# Substitutions in a minibinder against a deazaflavin-dependent nitroreductase

A site that mixes nonpolar side chains, exposed loop backbone and arginines poses a chemical problem: a binder must cover greasy surface while accommodating polar groups that would otherwise face water. Here the site belongs to a deazaflavin-dependent nitroreductase family protein from Actinomycetes, and the binder is an 84-residue, three-helix miniprotein. All structures and binding outcomes below are predicted rather than measured.

Target sequence: MTGRRDTLKWRLIPRLSGAEGVVMASAELPPRLARMSRGPLRLLGWGVPMGPLRLLRTRGRRSGLPRTAPVAVLAFEGRQWLVSPFGDTHWVGNARADGRAGLGRGRRLRPVRLTEIDDDRKARVLDAYRRKFRIVPFVRDAFRTPGPRPVFLVEPDG

Starting binder sequence: GLLEQAMLFQIGAPFIARALGKKDEAGQRRFLELMRRAFRIANAYAAVKNSEDDDEEVLEELEEQFDAVVDRAMETVKRVFIDQ

Modelled complex:
């Protein structure tokens, strides 16, 4: 009677991709880690216009190797800012360890310096981010969830 | 994760769709249909993750379905912008 109530509900949802979606997972990493941000990353690498989205290249804090992630760039008060609505993601950890980064689209990544902001500007930047993306449901959902929302100032580093 | 990717697509999809529509209206419709499917899966994922009895097996299945739909959307975009 009382099995996995939420699981039963979801198992009644038709499979949207059917059998063609069978996993071709890598044995080295969990599939969801290997696929994190993969779709937007591919599009940005192809140079497809995605509005405020850009490629961010950081130095992996453990590997030392380049890591690329998609981010939304906020223009606010004459500056550029990055916000992580989902908290301490991989790119946030990398940016904290080494603020030197590349930012751009396609093959054009300009050098930037990322400085984490934890002063009185942070609240204004977060509010501006929420307002700019207010019609984006998952942005609204992320801001309703408890947790940190790191903010970085973007400056030229060249 | 999946929810961050879904958010980024929600931000980017209108711009992608506008660019597709300039070249291939059928490709634009297919892309938007695939995005609607992806967002539906992401909503289901969020609901399971926020439930008091979340199931890792169900979450993994939803991730696989999301990835598959996104892959199809990427093929559509690639066909219009790259393979043209």

Each trial is compared with the working design, meaning the best one so far. Substituted positions always belong to the binder.

## Trial 1. Positions 8 and 44

L to G at position 8 is paired with A to R at position 44. The leucine, in helix 1, rests against target P40, L53 and P70; the alanine, in helix 2, meets target W10. The predicted interaction with the target suffers greatly, and the pair is dropped.

Glycine only grazes target P40, M50 and L53, arginine finds no stable partner, and the binder shifts. Lost leucine packing is a plausible cause, although arginine may contribute.

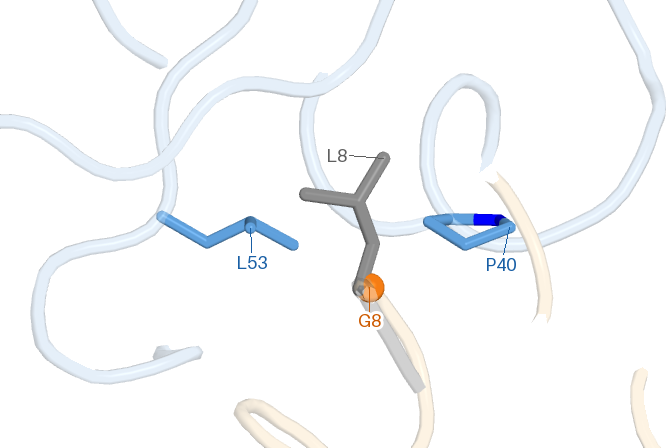
L to G at position 8, with the old side chain in gray, the new residue in orange and target P40 and L53 in blue. Dashes in these pictures mark polar contacts in a single prediction; a bond that most other predictions lack is treated as absent in the text.

## Trial 2. Positions 8 and 48

L to G at position 8 now accompanies V to I at position 48, where the valine has no lasting target contact. Per the model, this pair probably impairs recognition severely, and it is discarded.

Glycine again skims the surface, while isoleucine stays off the interface. Similar losses with different companions point to the missing leucine, though neither trial isolates it.

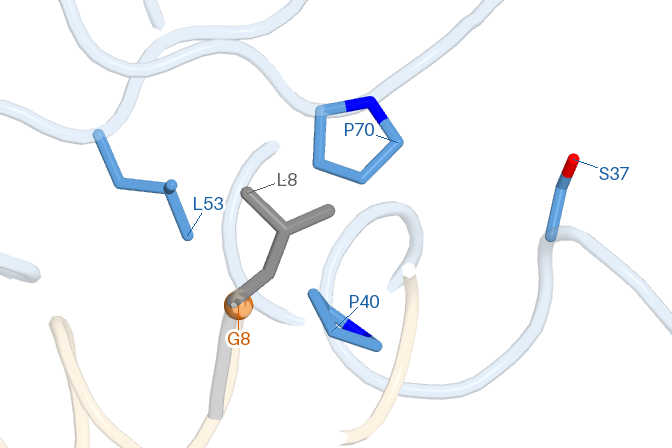
L to G at position 8, with target S37, P40, L53 and P70.

## Trial 3. Positions 4 and 82

E to L at position 4 comes with I to Y at position 82. The old residues lie against target F86 and W46, respectively. The modelled grip neither tightens nor loosens, so the starting design stays.

Leucine loses touch with the target, and tyrosine hydrogen-bonds to the backbone of target W46. Both positions may be tolerant, or a gain may offset a loss.

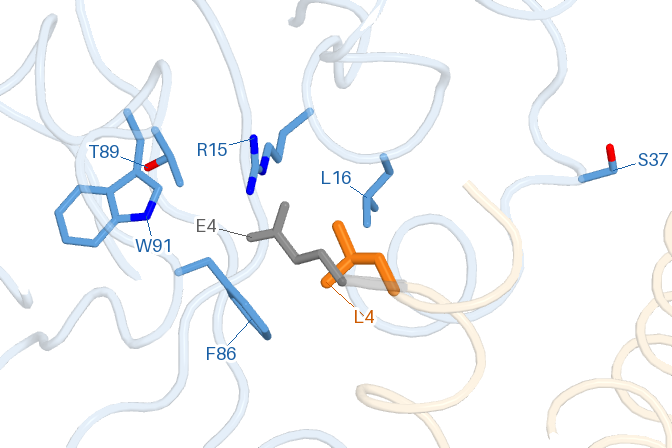
E to L at position 4, with target residues including F86, T89 and W91.

## Trial 4. Position 78

K to W at position 78 replaces a helix 3 lysine that leans on target W46. The variant is predicted to bind better and becomes the working design.

Tryptophan keeps that contact, and in the shifted complex binder V77 also reaches target W46. Broader nonpolar coverage of the target's indole ring may explain the gain.

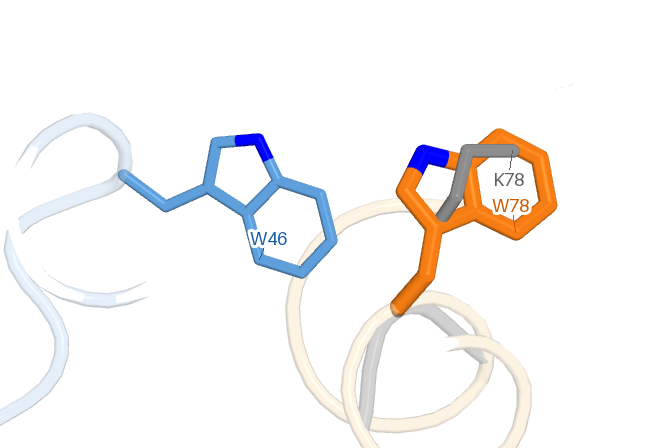
K to W at position 78, with target W46.

## Trial 5. Position 9

F to G at position 9 removes a helix 1 ring that covers target G39, P40 and L43. The computed interaction suffers heavily, and phenylalanine is retained.

Glycine makes no persistent contact. Binder Q5 and L8 also leave target P40, and the glutamine loses its hydrogen bond to target G39. The ring probably helps seat its neighbours, and flexible glycine may also weaken the helix.

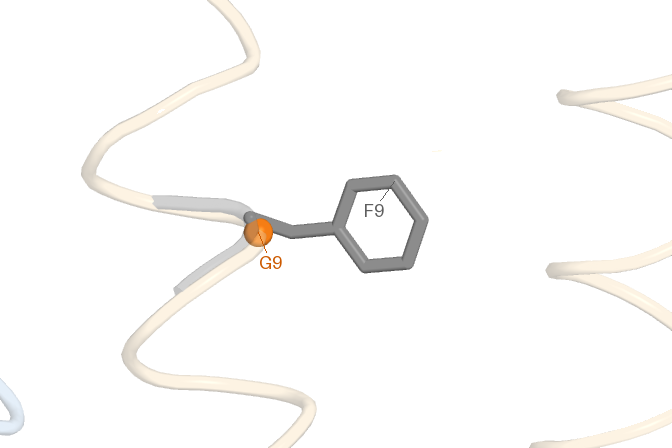
F to G at position 9, with no target residue near enough to be drawn.

## Trial 6. Positions 11 and 37

I to E at position 11 is combined with R to A at position 37. The isoleucine nestles among target P52, L53, F133 and V136, whereas the helix 2 arginine has no regular target partner. Per the model, the pair probably impairs recognition greatly, and neither substitution is kept.

The variant cannot be placed reliably on the target, so its contacts are unknown. The cost of burying a carboxylate in a nonpolar pocket is the likeliest explanation, but an effect of alanine cannot be excluded.

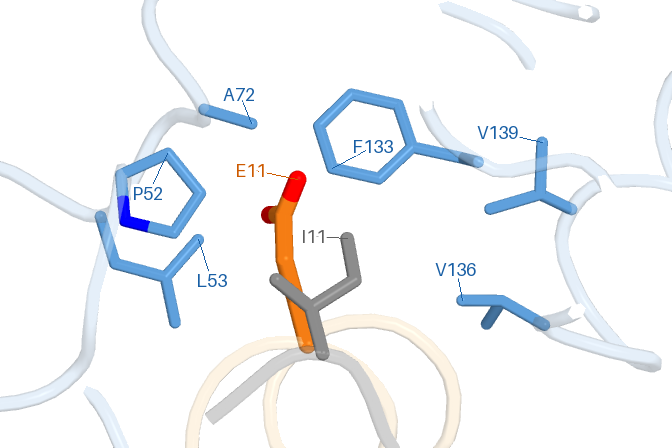
I to E at position 11, with target P52, L53, A72, F133, V136 and V139.

## Trial 7. Position 16

I to R at position 16 alters a helix 1 residue that touches target V48 and M50. The predicted grip loosens sharply, leaving the working design unchanged.

No trustworthy bound arrangement emerges. A long, charged side chain is presumably a poor match for this greasy stretch of loop.

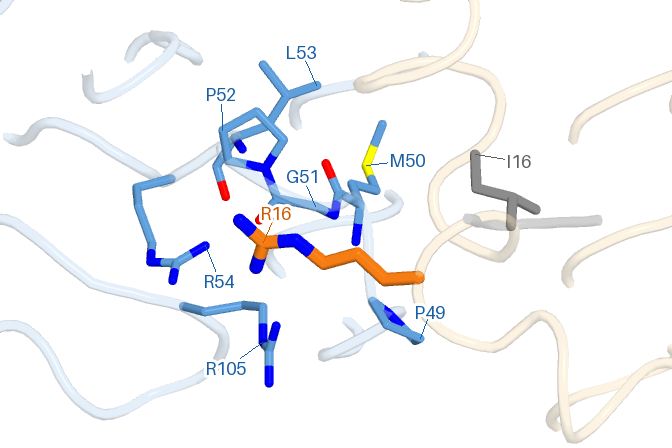
I to R at position 16, with target P49 through R54 and R105.

## Trial 8. Position 11

I to W at position 11 enlarges the side chain surrounded by target P52, L53, F133 and V136. The variant is expected to bind far worse and is set aside.

Again the model settles on no dependable complex. Because tryptophan is largely nonpolar, the result suggests that this pocket selects for size and shape as well as hydrophobicity.

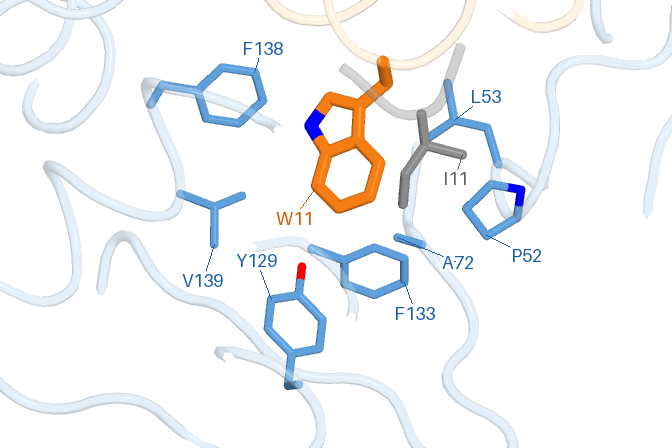
I to W at position 11, with target residues including P52, L53, Y129 and F133.

## Trial 9. Position 15

F to S at position 15 exchanges a helix 1 ring lying along target M50, G51 and P52 for a small polar group. The predicted interaction is essentially unaffected, and phenylalanine stays.

Serine still touches target M50 and forms a hydrogen bond to the backbone of target G51. That bond may compensate for the smaller contact surface.

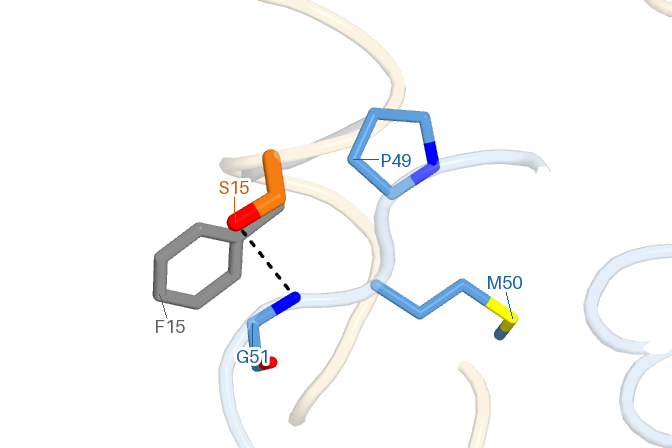
F to S at position 15, with target P49, M50 and G51.

## Trial 10. Position 5

Q to L at position 5 replaces a glutamine that contacts target S37 and P40 and hydrogen-bonds to the backbone of target G39. Per the model, the substitution probably impairs recognition, and it is not adopted.

Leucine meets target M36 and P40, while binder I16 and V77 lose target V48 and W46, respectively. Nonpolar contact apparently cannot replace the hydrogen bond, which may help orient helix 1.

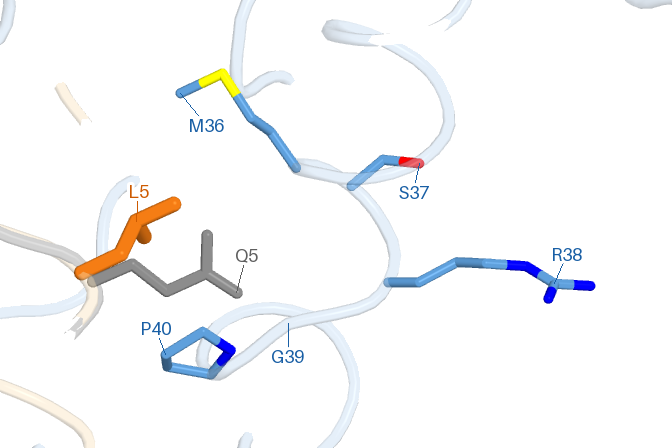
Q to L at position 5, with target M36 through P40.

## Trial 11. Position 74

M to L at position 74 changes a helix 3 residue set against target G39, R42, L43 and W46. The computed grip tightens, and leucine joins the working design.

The binder shifts, but leucine has the same partners, so the contacts alone do not explain the gain. Being less flexible than methionine, it may lose less freedom on binding.

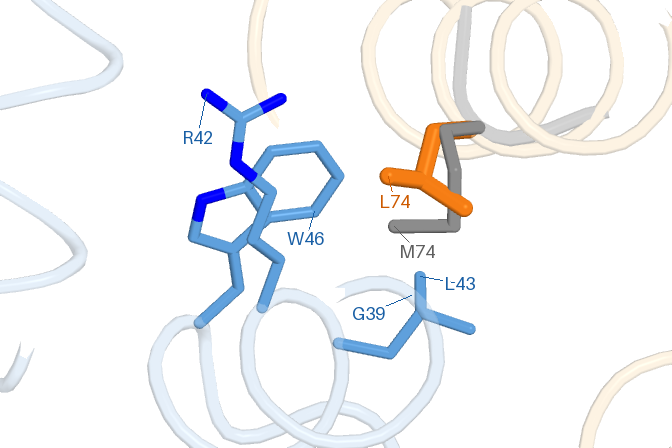
M to L at position 74, with target G39, R42, L43 and W46.

## Trial 12. Position 71

D to M at position 71 removes a helix 3 carboxylate that currently forms a salt bridge with target R38. The variant is predicted to bind about as well, and aspartate remains.

Methionine brushes target L12 and R42, and binder F39 gains contact with target F138. The salt bridge may be worth little, or the new contacts may balance its loss.

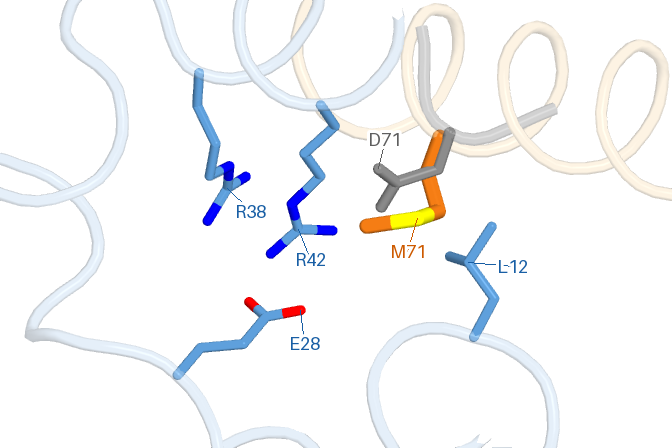
D to M at position 71, with target L12, E28, R38 and R42.

## Trial 13. Positions 42 and 81

A to L at position 42 accompanies F to L at position 81. The helix 2 alanine adjoins target F138, and the helix 3 phenylalanine covers target V48. The modelled interaction suffers, so both original residues stay.

Binder L42 only grazes target L33, and binder L81 keeps faint contact with target V48. In the shifted complex, the start of helix 1 reaches target M24, L29 and L33. Crowding at position 42, reduced coverage at position 81, or both could be responsible.

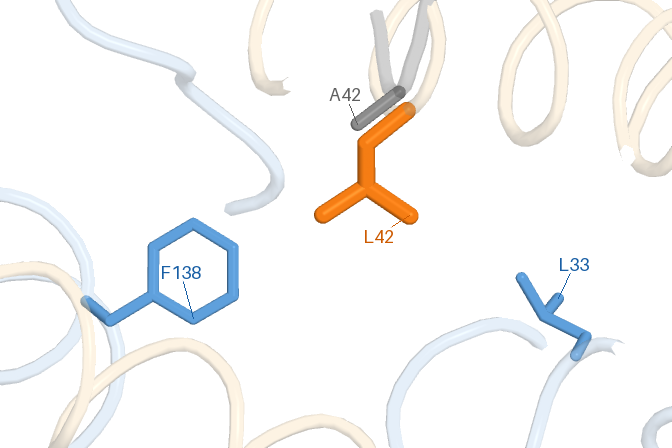
A to L at position 42, with target L33 and F138.

## Trial 14. Positions 1 and 11

G to V at position 1 is paired with I to V at position 11. The terminal glycine lightly contacts target S37, and the isoleucine occupies the pocket of target P52, L53, F133 and V136. Per the model, the pair probably impairs recognition severely, and it is rejected.

Binder V1 meets target M36, and binder V11 keeps the pocket partners, but binder L3 and M7 lose target F86 and P85, respectively. Either an underfilled pocket or the new terminal contact could displace helix 1.

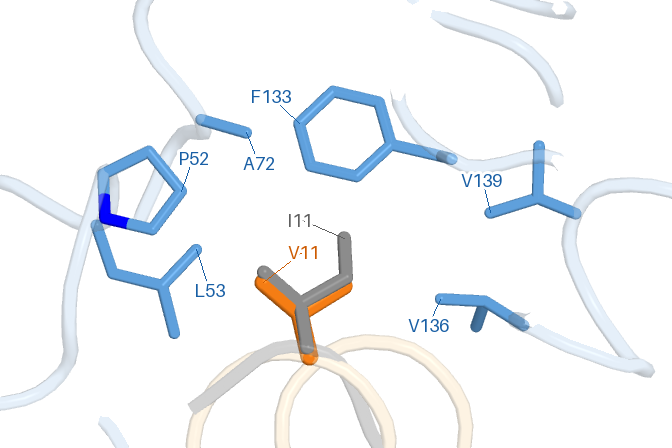
I to V at position 11, with target P52, L53, A72, F133, V136 and V139.

## Trial 15. Positions 16 and 78

I to V at position 16 comes with W to K at position 78, which restores the starting lysine. The isoleucine contacts target V48 and M50, and the tryptophan target W46. The predicted grip tightens, and both substitutions are carried forward.

Each new residue keeps those partners, while binder I11 additionally reaches target V139. Since tryptophan outperforms lysine in trial 4, the smaller valine may be letting helix 1 settle more snugly, but it is not tested alone.

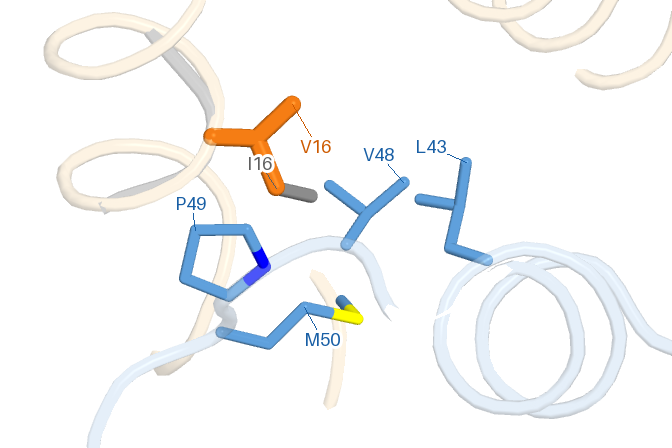
I to V at position 16, with target L43, V48, P49 and M50.

## Trial 16. Position 74

L to I at position 74 moves the branch point of a side chain now touching target G39, R42 and L43. The variant is computed to bind about as well, and leucine is kept.

Isoleucine retains these neighbours and adds target W46, while binder F9 and N43 reach target M50 and F138, respectively. The patch seems to accept either isomer, with no evident benefit from the extra contacts.

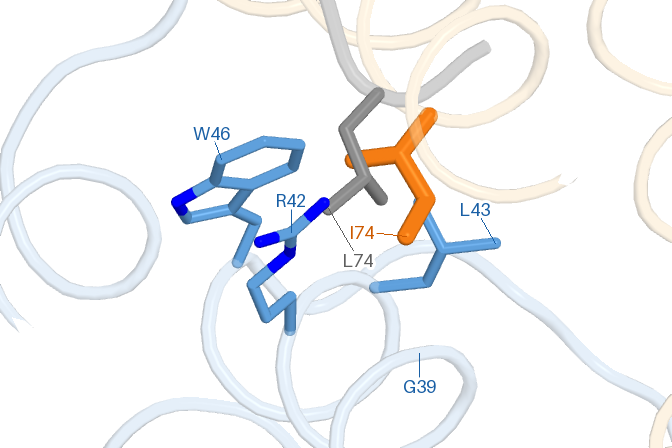
L to I at position 74, with target G39, R42, L43 and W46.

## Trial 17. Positions 5 and 73

Q to E at position 5 is combined with A to V at position 73. The glutamine touches target S37, R38 and P40 and hydrogen-bonds to the target G39 backbone; the helix 3 alanine has no stable target contact. The predicted interaction benefits, and both substitutions enter the working design.

Glutamate keeps the backbone bond, adds another to the backbone of target R38, and forms a salt bridge with target R35. Binder D67 and D71 also engage target R38. Charge complementarity is a plausible reason, although valine, still off the interface, could help indirectly.

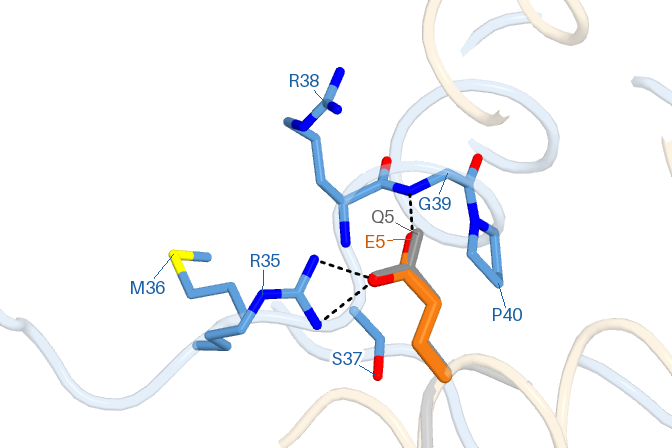
Q to E at position 5, with target R35 through P40.

## Trial 18. Positions 3 and 9

L to K at position 3 accompanies F to Y at position 9. The leucine rests on target F86, and the phenylalanine on target G39 and P40. Per the model, the pair probably impairs recognition greatly, and the working design stands.

Lysine still contacts target F86, and tyrosine meets target M36 and P40. Binder E5 loses its bond to the target R38 backbone, and binder I11 and F39 lose target V139 and F138, respectively. Added polarity at either position may unseat helix 1.

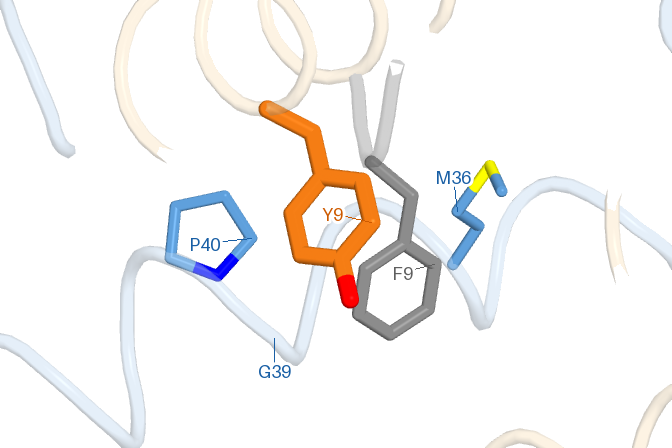
F to Y at position 9, with target M36, G39 and P40.

## The best design

The design from trial 17 ranks highest and is predicted to bind far better than the start, with a confidently modelled interface. It carries Q to E at position 5, I to V at position 16, A to V at position 73 and M to L at position 74.

Final binder sequence: GLLEEAMLFQIGAPFVARALGKKDEAGQRRFLELMRRAFRIANAYAAVKNSEDDDEEVLEELEEQFDAVVDRVLETVKRVFIDQ

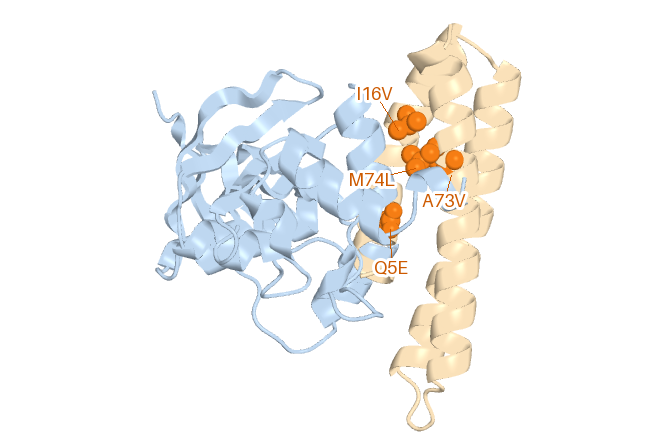
The whole final complex, with the target in pale blue, the binder in pale orange and side chains that differ from the start as orange spheres.

## What this target wants from a binder

The predictions favor a closely fitted nonpolar face on helix 1: leucine at position 8 and phenylalanine at 9 around target P40, isoleucine at 11 in the pocket beside target F133, and a compact aliphatic residue such as valine at 16. On helix 3, they favor leucine or isoleucine at 74, against target L43. Binder M7 and Q10 engage the region around target F138 but are untested.

Position 5 appears to need a side chain that hydrogen-bonds to the target backbone, and the best design uses glutamate, which also pairs with target R35. Positions 15 and 71 tolerate serine and methionine, respectively, and either lysine or tryptophan at 78 can cover target W46.

The predictions disfavor glycine at 9, tryptophan at 11, arginine at 16 and leucine at 5. Paired substitutions also argue, less directly, against glycine at 8, charge or reduced size at 11, added polarity at 3 and 9 together, and leucines at 42 and 81 together.